Designing a minibinder against a VHS domain

Our target is a VHS domain-containing protein from Mesangiospermae.

The target sequence: MAASDLVNAATNENLKEVDWGKNIQICELVAKHHGQGKDVIKSVKKRLRSKNTNVQLFSVMLLEMLLNNCGEHIHMQIIDNRVLPLLVKIVKKKTQMPVEERIFLLLEAVQTLVGGASGKFPQYYYAYCDLMVCTLNS

The starting binder: MFFWKRIRSDLKEILENAEGKSEEEVAEELRALAKRHGAEAISADLLSFYRYYKNNGSSAIDPFFKA

In silico complex, binder last:
Amino acid sequence: MAASDLVNAATNENLKEVDWGKNIQICELVAKHHGQGKDVIKSVKKRLRSKNTNVQLFSVMLLEMLLNNCGEHIHMQIIDNRVLPLLVKIVKKKTQMPVEERIFLLLEAVQTLVGGASGKFPQYYYAYCDLMVCTLNS
Amino acid sequence: MFFWKRIRSDLKEILENAEGKSEEEVAEELRALAKRHGAEAISADLLSFYRYYKNNGSSAIDPFFKA
């Protein structure tokens, strides 16, 4: 089963709740096969662009699980595939409040975990700061 | 604050000690855990995770606790 098929199933708009089995399956795939990380992240990025709130929420949840359960290579894939600018854009649109709140909490937590501006992946800090400036100016 | 990583030990302990407790008792423990960490809004996700654990066993969630 291709990585995109698994991601689409885990973020399907008809799910009533998070599909933990599929989220775990995707995390295991990426953990065991680091080369699959790129395809998974590209697929998550596509699902994040959906107009459907549930698809977006499940995509953020999957991203959270990947960040929680996969090693440093997932950070490089997230950064290289420009997922962070997309997350910032979604929050700045202010059209999907539950998704926006979840993304904000995710960026706050991850930038702290990886050491902020002085850490190994300061891009999370810069994305978080971009949102903080937007909040302060509004 | 990466919530799932921060609560991982406490969450695992709640799940491992859930045998013999009602679902309502476990739900209250999970709600209290979420509240202690300022994330009461995710209590429903924690309960959903517990039900998955209960139905599929501890090995089904091992990947969430290895990172």

Every structure and every effect on binding here comes from computation, and none has been measured.

We begin with F to Y at position 3, in the binder's first helix. The starting design has no reliable placement on the target, so we cannot say what F3 touches. With that design as the baseline, the edit raises predicted affinity. Y3 hydrogen bonds to the target's E64 and R102 and rests against its L105. The added hydroxyl probably gives the ring a polar anchor at a site that mixes charged and greasy groups. This variant becomes the incumbent, the best design so far, on which we build.

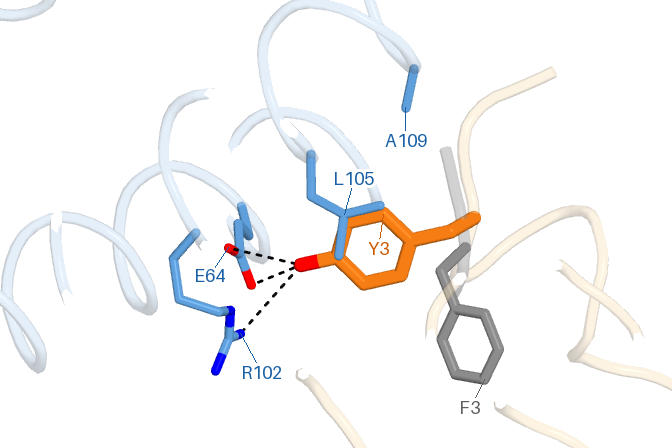
F to Y at position 3, with the old side chain in gray, the new one in orange and target residues E64, R102, L105 and A109 in blue. Dashes in these pictures mark polar contacts in a single prediction; the text follows the consensus of the predictions, so the two can differ.

Next door we try F to S at position 2, in the binder's opening loop, where F2 lies against the target's L67, N68, V110 and L113. Were the binder to take on this edit, the predicted result would be essentially no change in binding. Serine only grazes the area, while the binder's M1 settles onto the target's L113, perhaps making up for the missing ring. The incumbent stays.

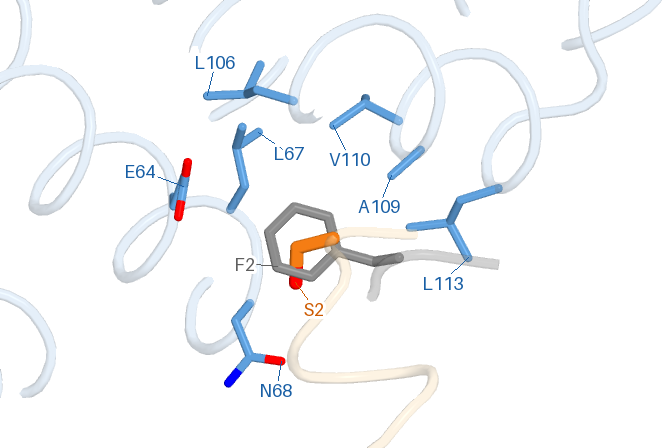
F to S at position 2, with target residues including L67, N68, V110 and L113.

Now take R to I at position 51, in the binder's third helix, where R51 has no lasting contact with the target. Given this edit, the variant is expected to fall short of the incumbent, and it loses its well-defined placement. The contacts do not explain this, though trading a charge for a greasy, branched side chain may matter to the helix itself. We keep arginine.

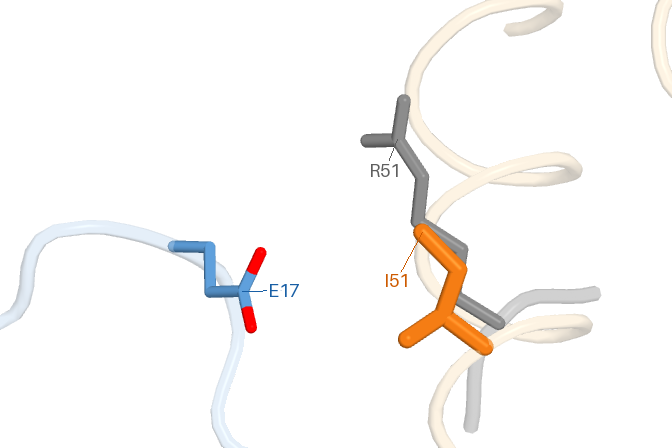
R to I at position 51, with target residue E17.

On the same helix comes F to T at position 49, where the binder's phenylalanine leans on the target's W20. Against the incumbent, the edit lowers predicted affinity sharply. The variant has no dependable placement. Threonine is short, partly polar and a poor helix former, so it likely cannot supply the hydrophobic surface that a tryptophan ring needs. We discard it.

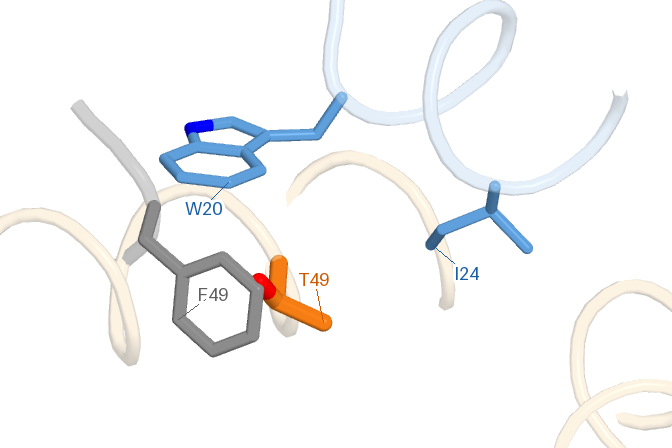
F to T at position 49, with target residues W20 and I24.

In the binder's fourth helix we make F to Y at position 64. F64 nestles against the target's W20, I24, M65 and N69. With this edit, modelled binding would be about unchanged. Tyrosine keeps I24 and M65 but gives up W20 and N69, and the binder's R8 loses a hydrogen bond to the target's N68. This arrangement seems to tolerate the hydroxyl without profiting from it, and F64 remains.

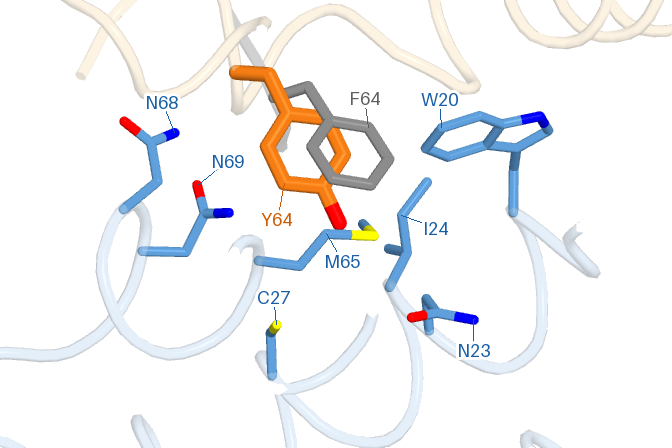
F to Y at position 64, with target residues including W20, I24, M65 and N69.

The next step is D to E at position 45, in the third helix. The binder's D45 touches the target's M61 and forms a salt bridge with its R102. Given this edit, the variant is expected to bind far more weakly than the incumbent, and it finds no clear position on the target. The charge is the same, so the likely trouble is reach: an extra methylene pushes the carboxylate beyond where it fits. Aspartate stays.

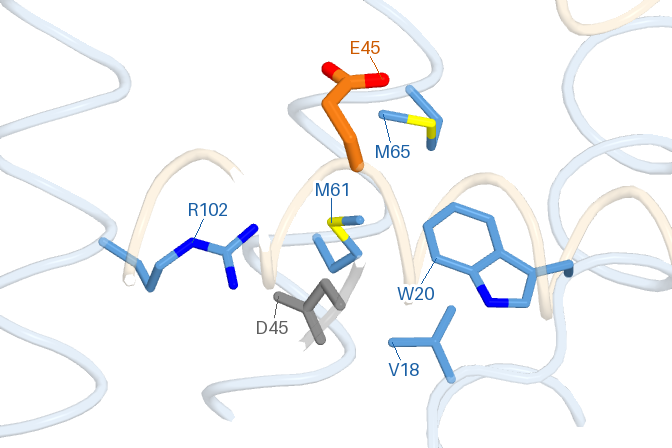
D to E at position 45, laid onto the earlier design's pose, with target residues including M61 and R102.

We return to the opening loop for F to M at position 2, again replacing the ring that lies on the target's L67, N68, V110 and L113. The edit keeps predicted affinity near the incumbent's baseline. Methionine contacts the target's A109 and L113, and the hydrogen bond from binder R8 to target N68 disappears. Together with serine, this suggests a forgiving position on a flexible end. We retain F2.

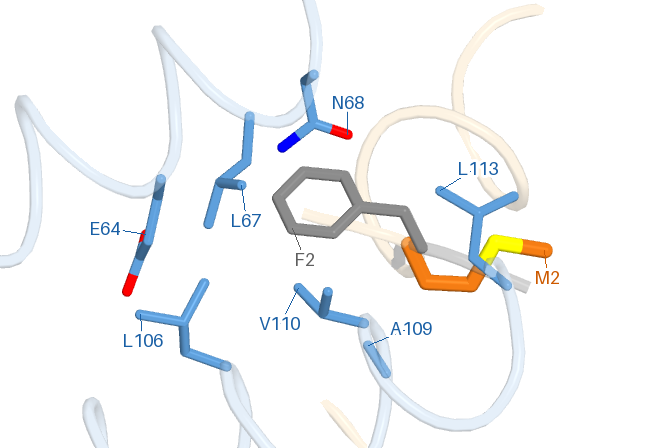
F to M at position 2, with target residues including L67, N68, A109, V110 and L113.

Consider I to V at position 61, in the fourth helix, where the binder's isoleucine just brushes the target's I24. Were we to adopt it, we would expect no real change in binding. Valine brushes I24 too. Elsewhere, binder M1 picks up the target's E64, and binder Y3 loses its hydrogen bond to R102. A methyl group at the rim apparently counts for little, and the incumbent stands.

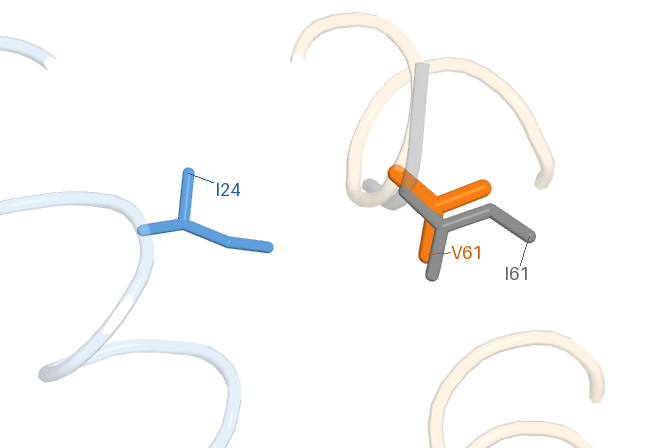
I to V at position 61, with target residue I24.

Now comes F to L at position 49, the binder's third-helix contact with the target's W20. Given this edit, the variant is expected to surpass the incumbent by a wide margin. Leucine still sits on W20, and the contacts change farther away. The binder's Y3 gains the target's L106 and A109, and its W4 hydrogen bonds to E64, while the bonds from Y3 to R102 and from R8 to N68 are lost. Leucine plausibly offers the greasy surface that threonine lacks, with less bulk than phenylalanine, letting the first helix seat better. We carry L49 forward.

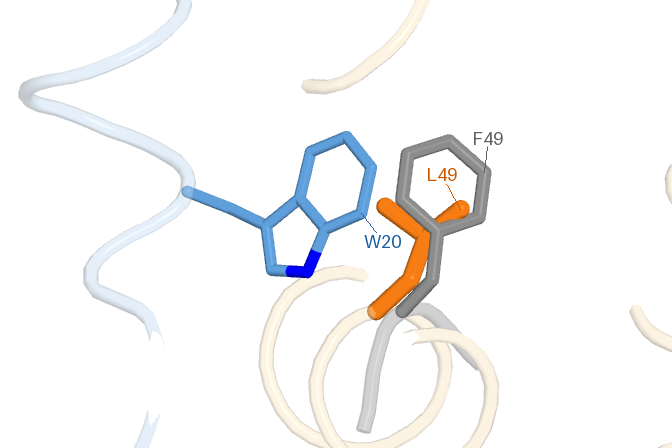
F to L at position 49, with target residue W20.

We move to P to I at position 63, in the fourth helix. The binder's proline touches the target's I24 and E28 and makes a backbone hydrogen bond to its N69. Measured against the incumbent's prediction, the edit raises computed affinity. Isoleucine lies against I24 and N69, and the binder's Y52 now reaches I24 too, although the E28 contact, the backbone bond and binder A67's contact with N69 are gone. Better hydrophobic cover of I24 may be the reason, and removing proline could also steady the helix. I63 joins the incumbent.

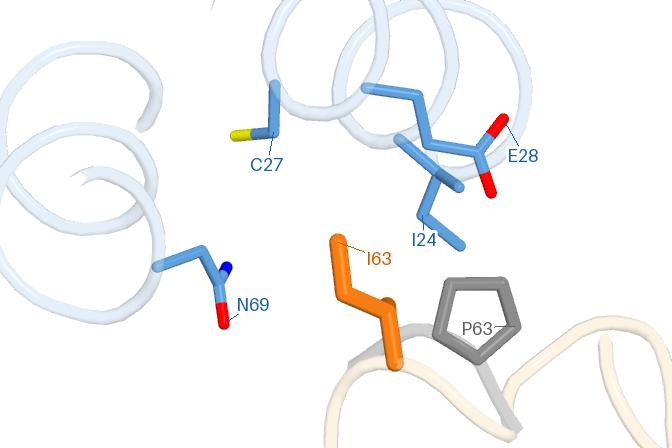
P to I at position 63, with target residues I24, C27, E28 and N69.

Back in the third helix we try A to E at position 44, where the binder's alanine makes no persistent target contact. Were the binder to take this on, the predicted result would be a large loss of binding. Glutamate makes no such contact either, but the binder's S48 switches its hydrogen bond from the target's E17 to the backbone of V18. Perhaps an added negative charge near D45 disturbs this stretch, though the contacts leave the size of the loss unexplained. We keep alanine.

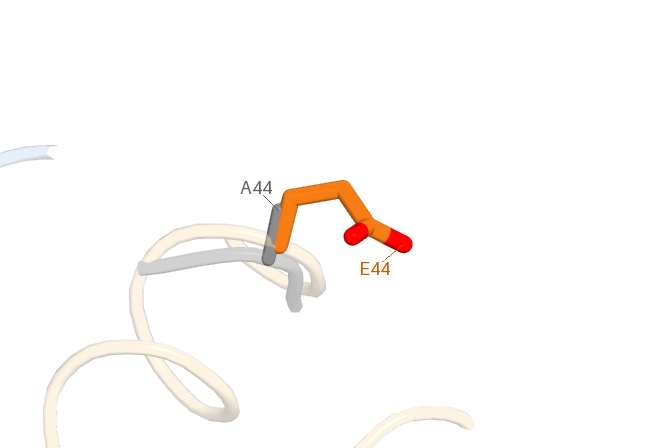
A to E at position 44, with no target residue close enough to draw.

On the present incumbent we repeat D to E at position 45. The binder's D45 now touches the target's V18 and M61, makes a backbone hydrogen bond with W20 and keeps its salt bridge to R102. Given the edit, the variant is expected to fall far short of the incumbent. Once more it has no settled placement, which supports the idea of a snug site suited to the shorter acid. D45 remains.

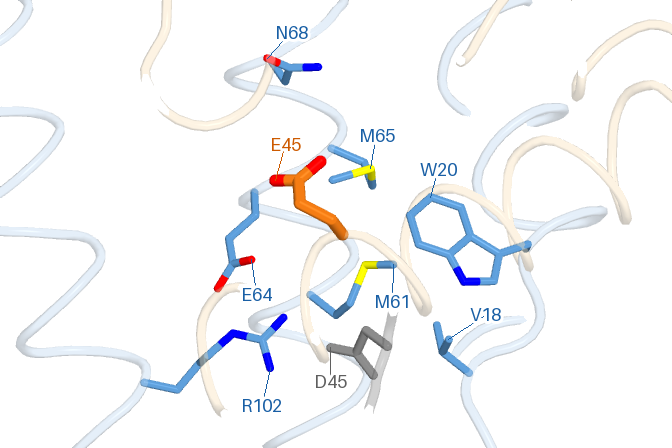
D to E at position 45, laid onto the earlier design's pose, with target residues including V18, W20, M61 and R102.

At the start of that helix we make E to P at position 40, a binder residue with no stable target contact. Relative to the incumbent, the edit lowers predicted affinity greatly. Proline also stays clear of the target, so direct contacts offer no explanation. Its rigid backbone, or the lost charge, may alter how the helix presents the residues that follow. We leave E40 in place.

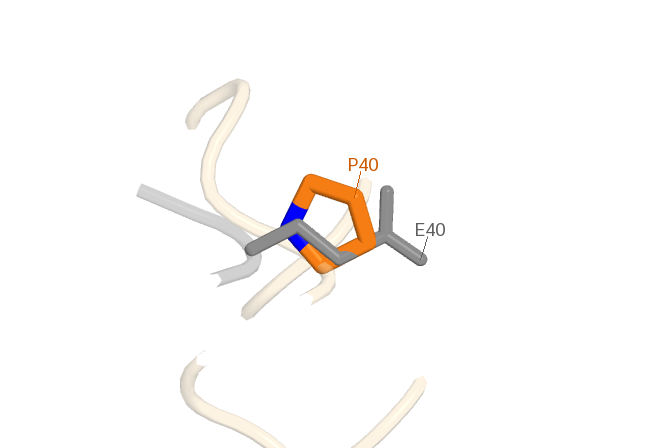
E to P at position 40, with no target residue close enough to draw.

The next edit is A to L at position 60, in the fourth helix, where the binder's alanine skims the target's I24. With leucine there, the modelled result would be a severe loss of binding, and the variant cannot be placed with any certainty. A light contact need not mean spare room, and the larger side chain may crowd the target or the binder's own helices. Alanine stays.

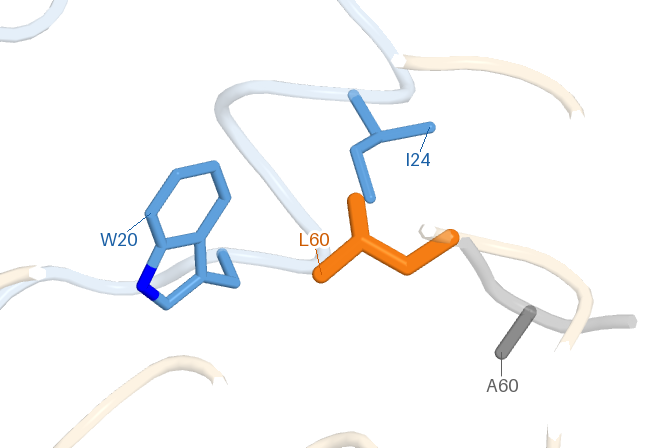
A to L at position 60, laid onto the earlier design's pose, with target residues W20 and I24.

We revisit F to Y at position 64, where the binder's ring now presses on the target's W20 and M65. Given this edit, the variant is expected to trail the incumbent by a long way, with no reliable placement. The same edit was neutral before L49 and I63 arrived. Presumably the interface has since shifted so that a hydroxyl no longer fits beside these nonpolar groups. An edit's effect depends on the design around it, and we keep F64.

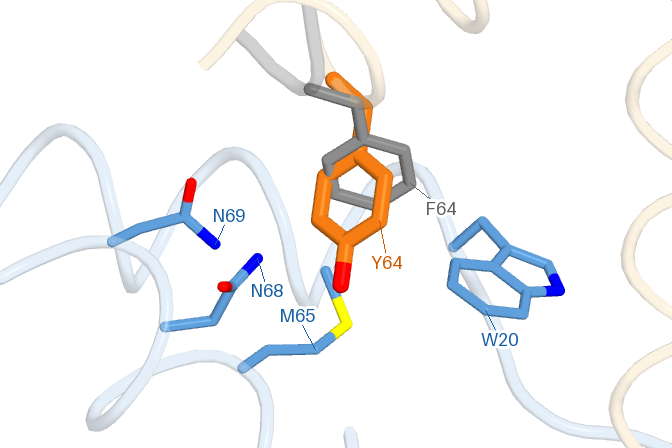
F to Y at position 64, with target residues W20, M65, N68 and N69.

Now we try D to Y at position 45, replacing the binder's contact with the target's V18, W20, M61 and R102. From the incumbent's baseline, predicted affinity drops steeply, and the variant's position is left uncertain. Tyrosine removes the charge that pairs with R102 and adds a bulky ring. Since glutamate also fares poorly, size likely matters here whatever the charge. We hold on to aspartate.

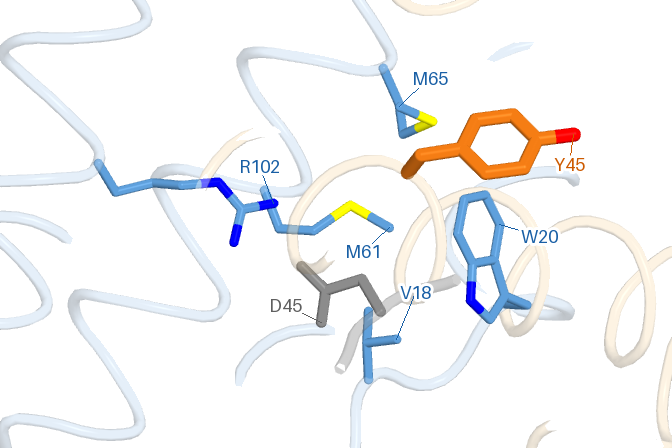
D to Y at position 45, laid onto the earlier design's pose, with target residues including V18, W20, M61 and R102.

In the loop before the third helix comes A to V at position 39, where the binder's alanine touches the target's L105. Were the binder to accept this edit, predicted binding would be much the same. Valine touches L105 as well, so its extra bulk seems to be accommodated without adding anything. The incumbent is unchanged.

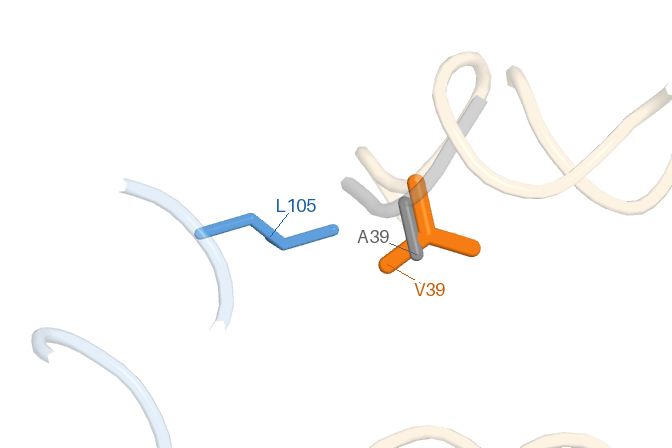
A to V at position 39, with target residue L105.

The best design overall therefore carries F to Y at position 3, F to L at position 49 and P to I at position 63. It is predicted to bind far better than the starting design, and its modelled interface is well defined.

Its sequence: MFYWKRIRSDLKEILENAEGKSEEEVAEELRALAKRHGAEAISADLLSLYRYYKNNGSSAIDIFFKA

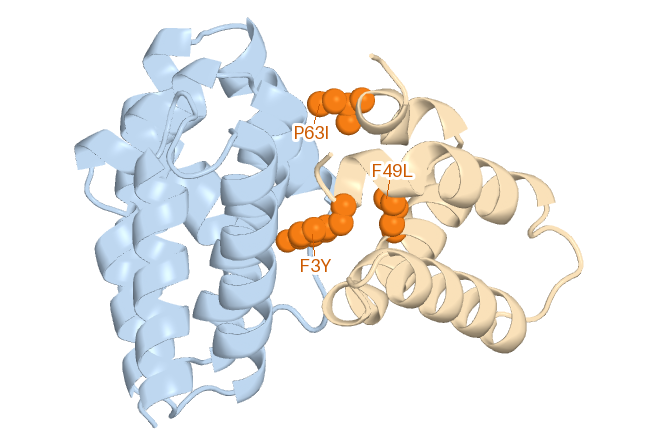
The whole final complex, with the target in pale blue, the binder in pale orange and the side chains that differ from the start as orange spheres.

So what does this target want? The predictions favor hydrophobic cover for its W20, I24 and M65, shared among the binder's W4, L49, Y52, I63 and F64. Fit matters: leucine is preferred to phenylalanine or threonine at 49, isoleucine to proline at 63 and, in the final setting, phenylalanine to tyrosine at 64.

They also favor well-placed polar groups. Binder position 45 calls for a short acid facing the target's R102, and position 3 for a tyrosine that bonds to E64 while lying on L105 and A109. In the final model, binder W4 also bonds to the target's E64, K5 to the backbone of N68, and S48 and R51 to E17, though no edit tests those bonds in isolation.

Binder positions 2, 39 and 61 tolerate the substitutions tried. The predictions argue against a larger side chain at 45 or 60, and against proline at 40, glutamate at 44 or isoleucine at 51, where edits are costly even though the residue replaced has no firm hold on the target at the time.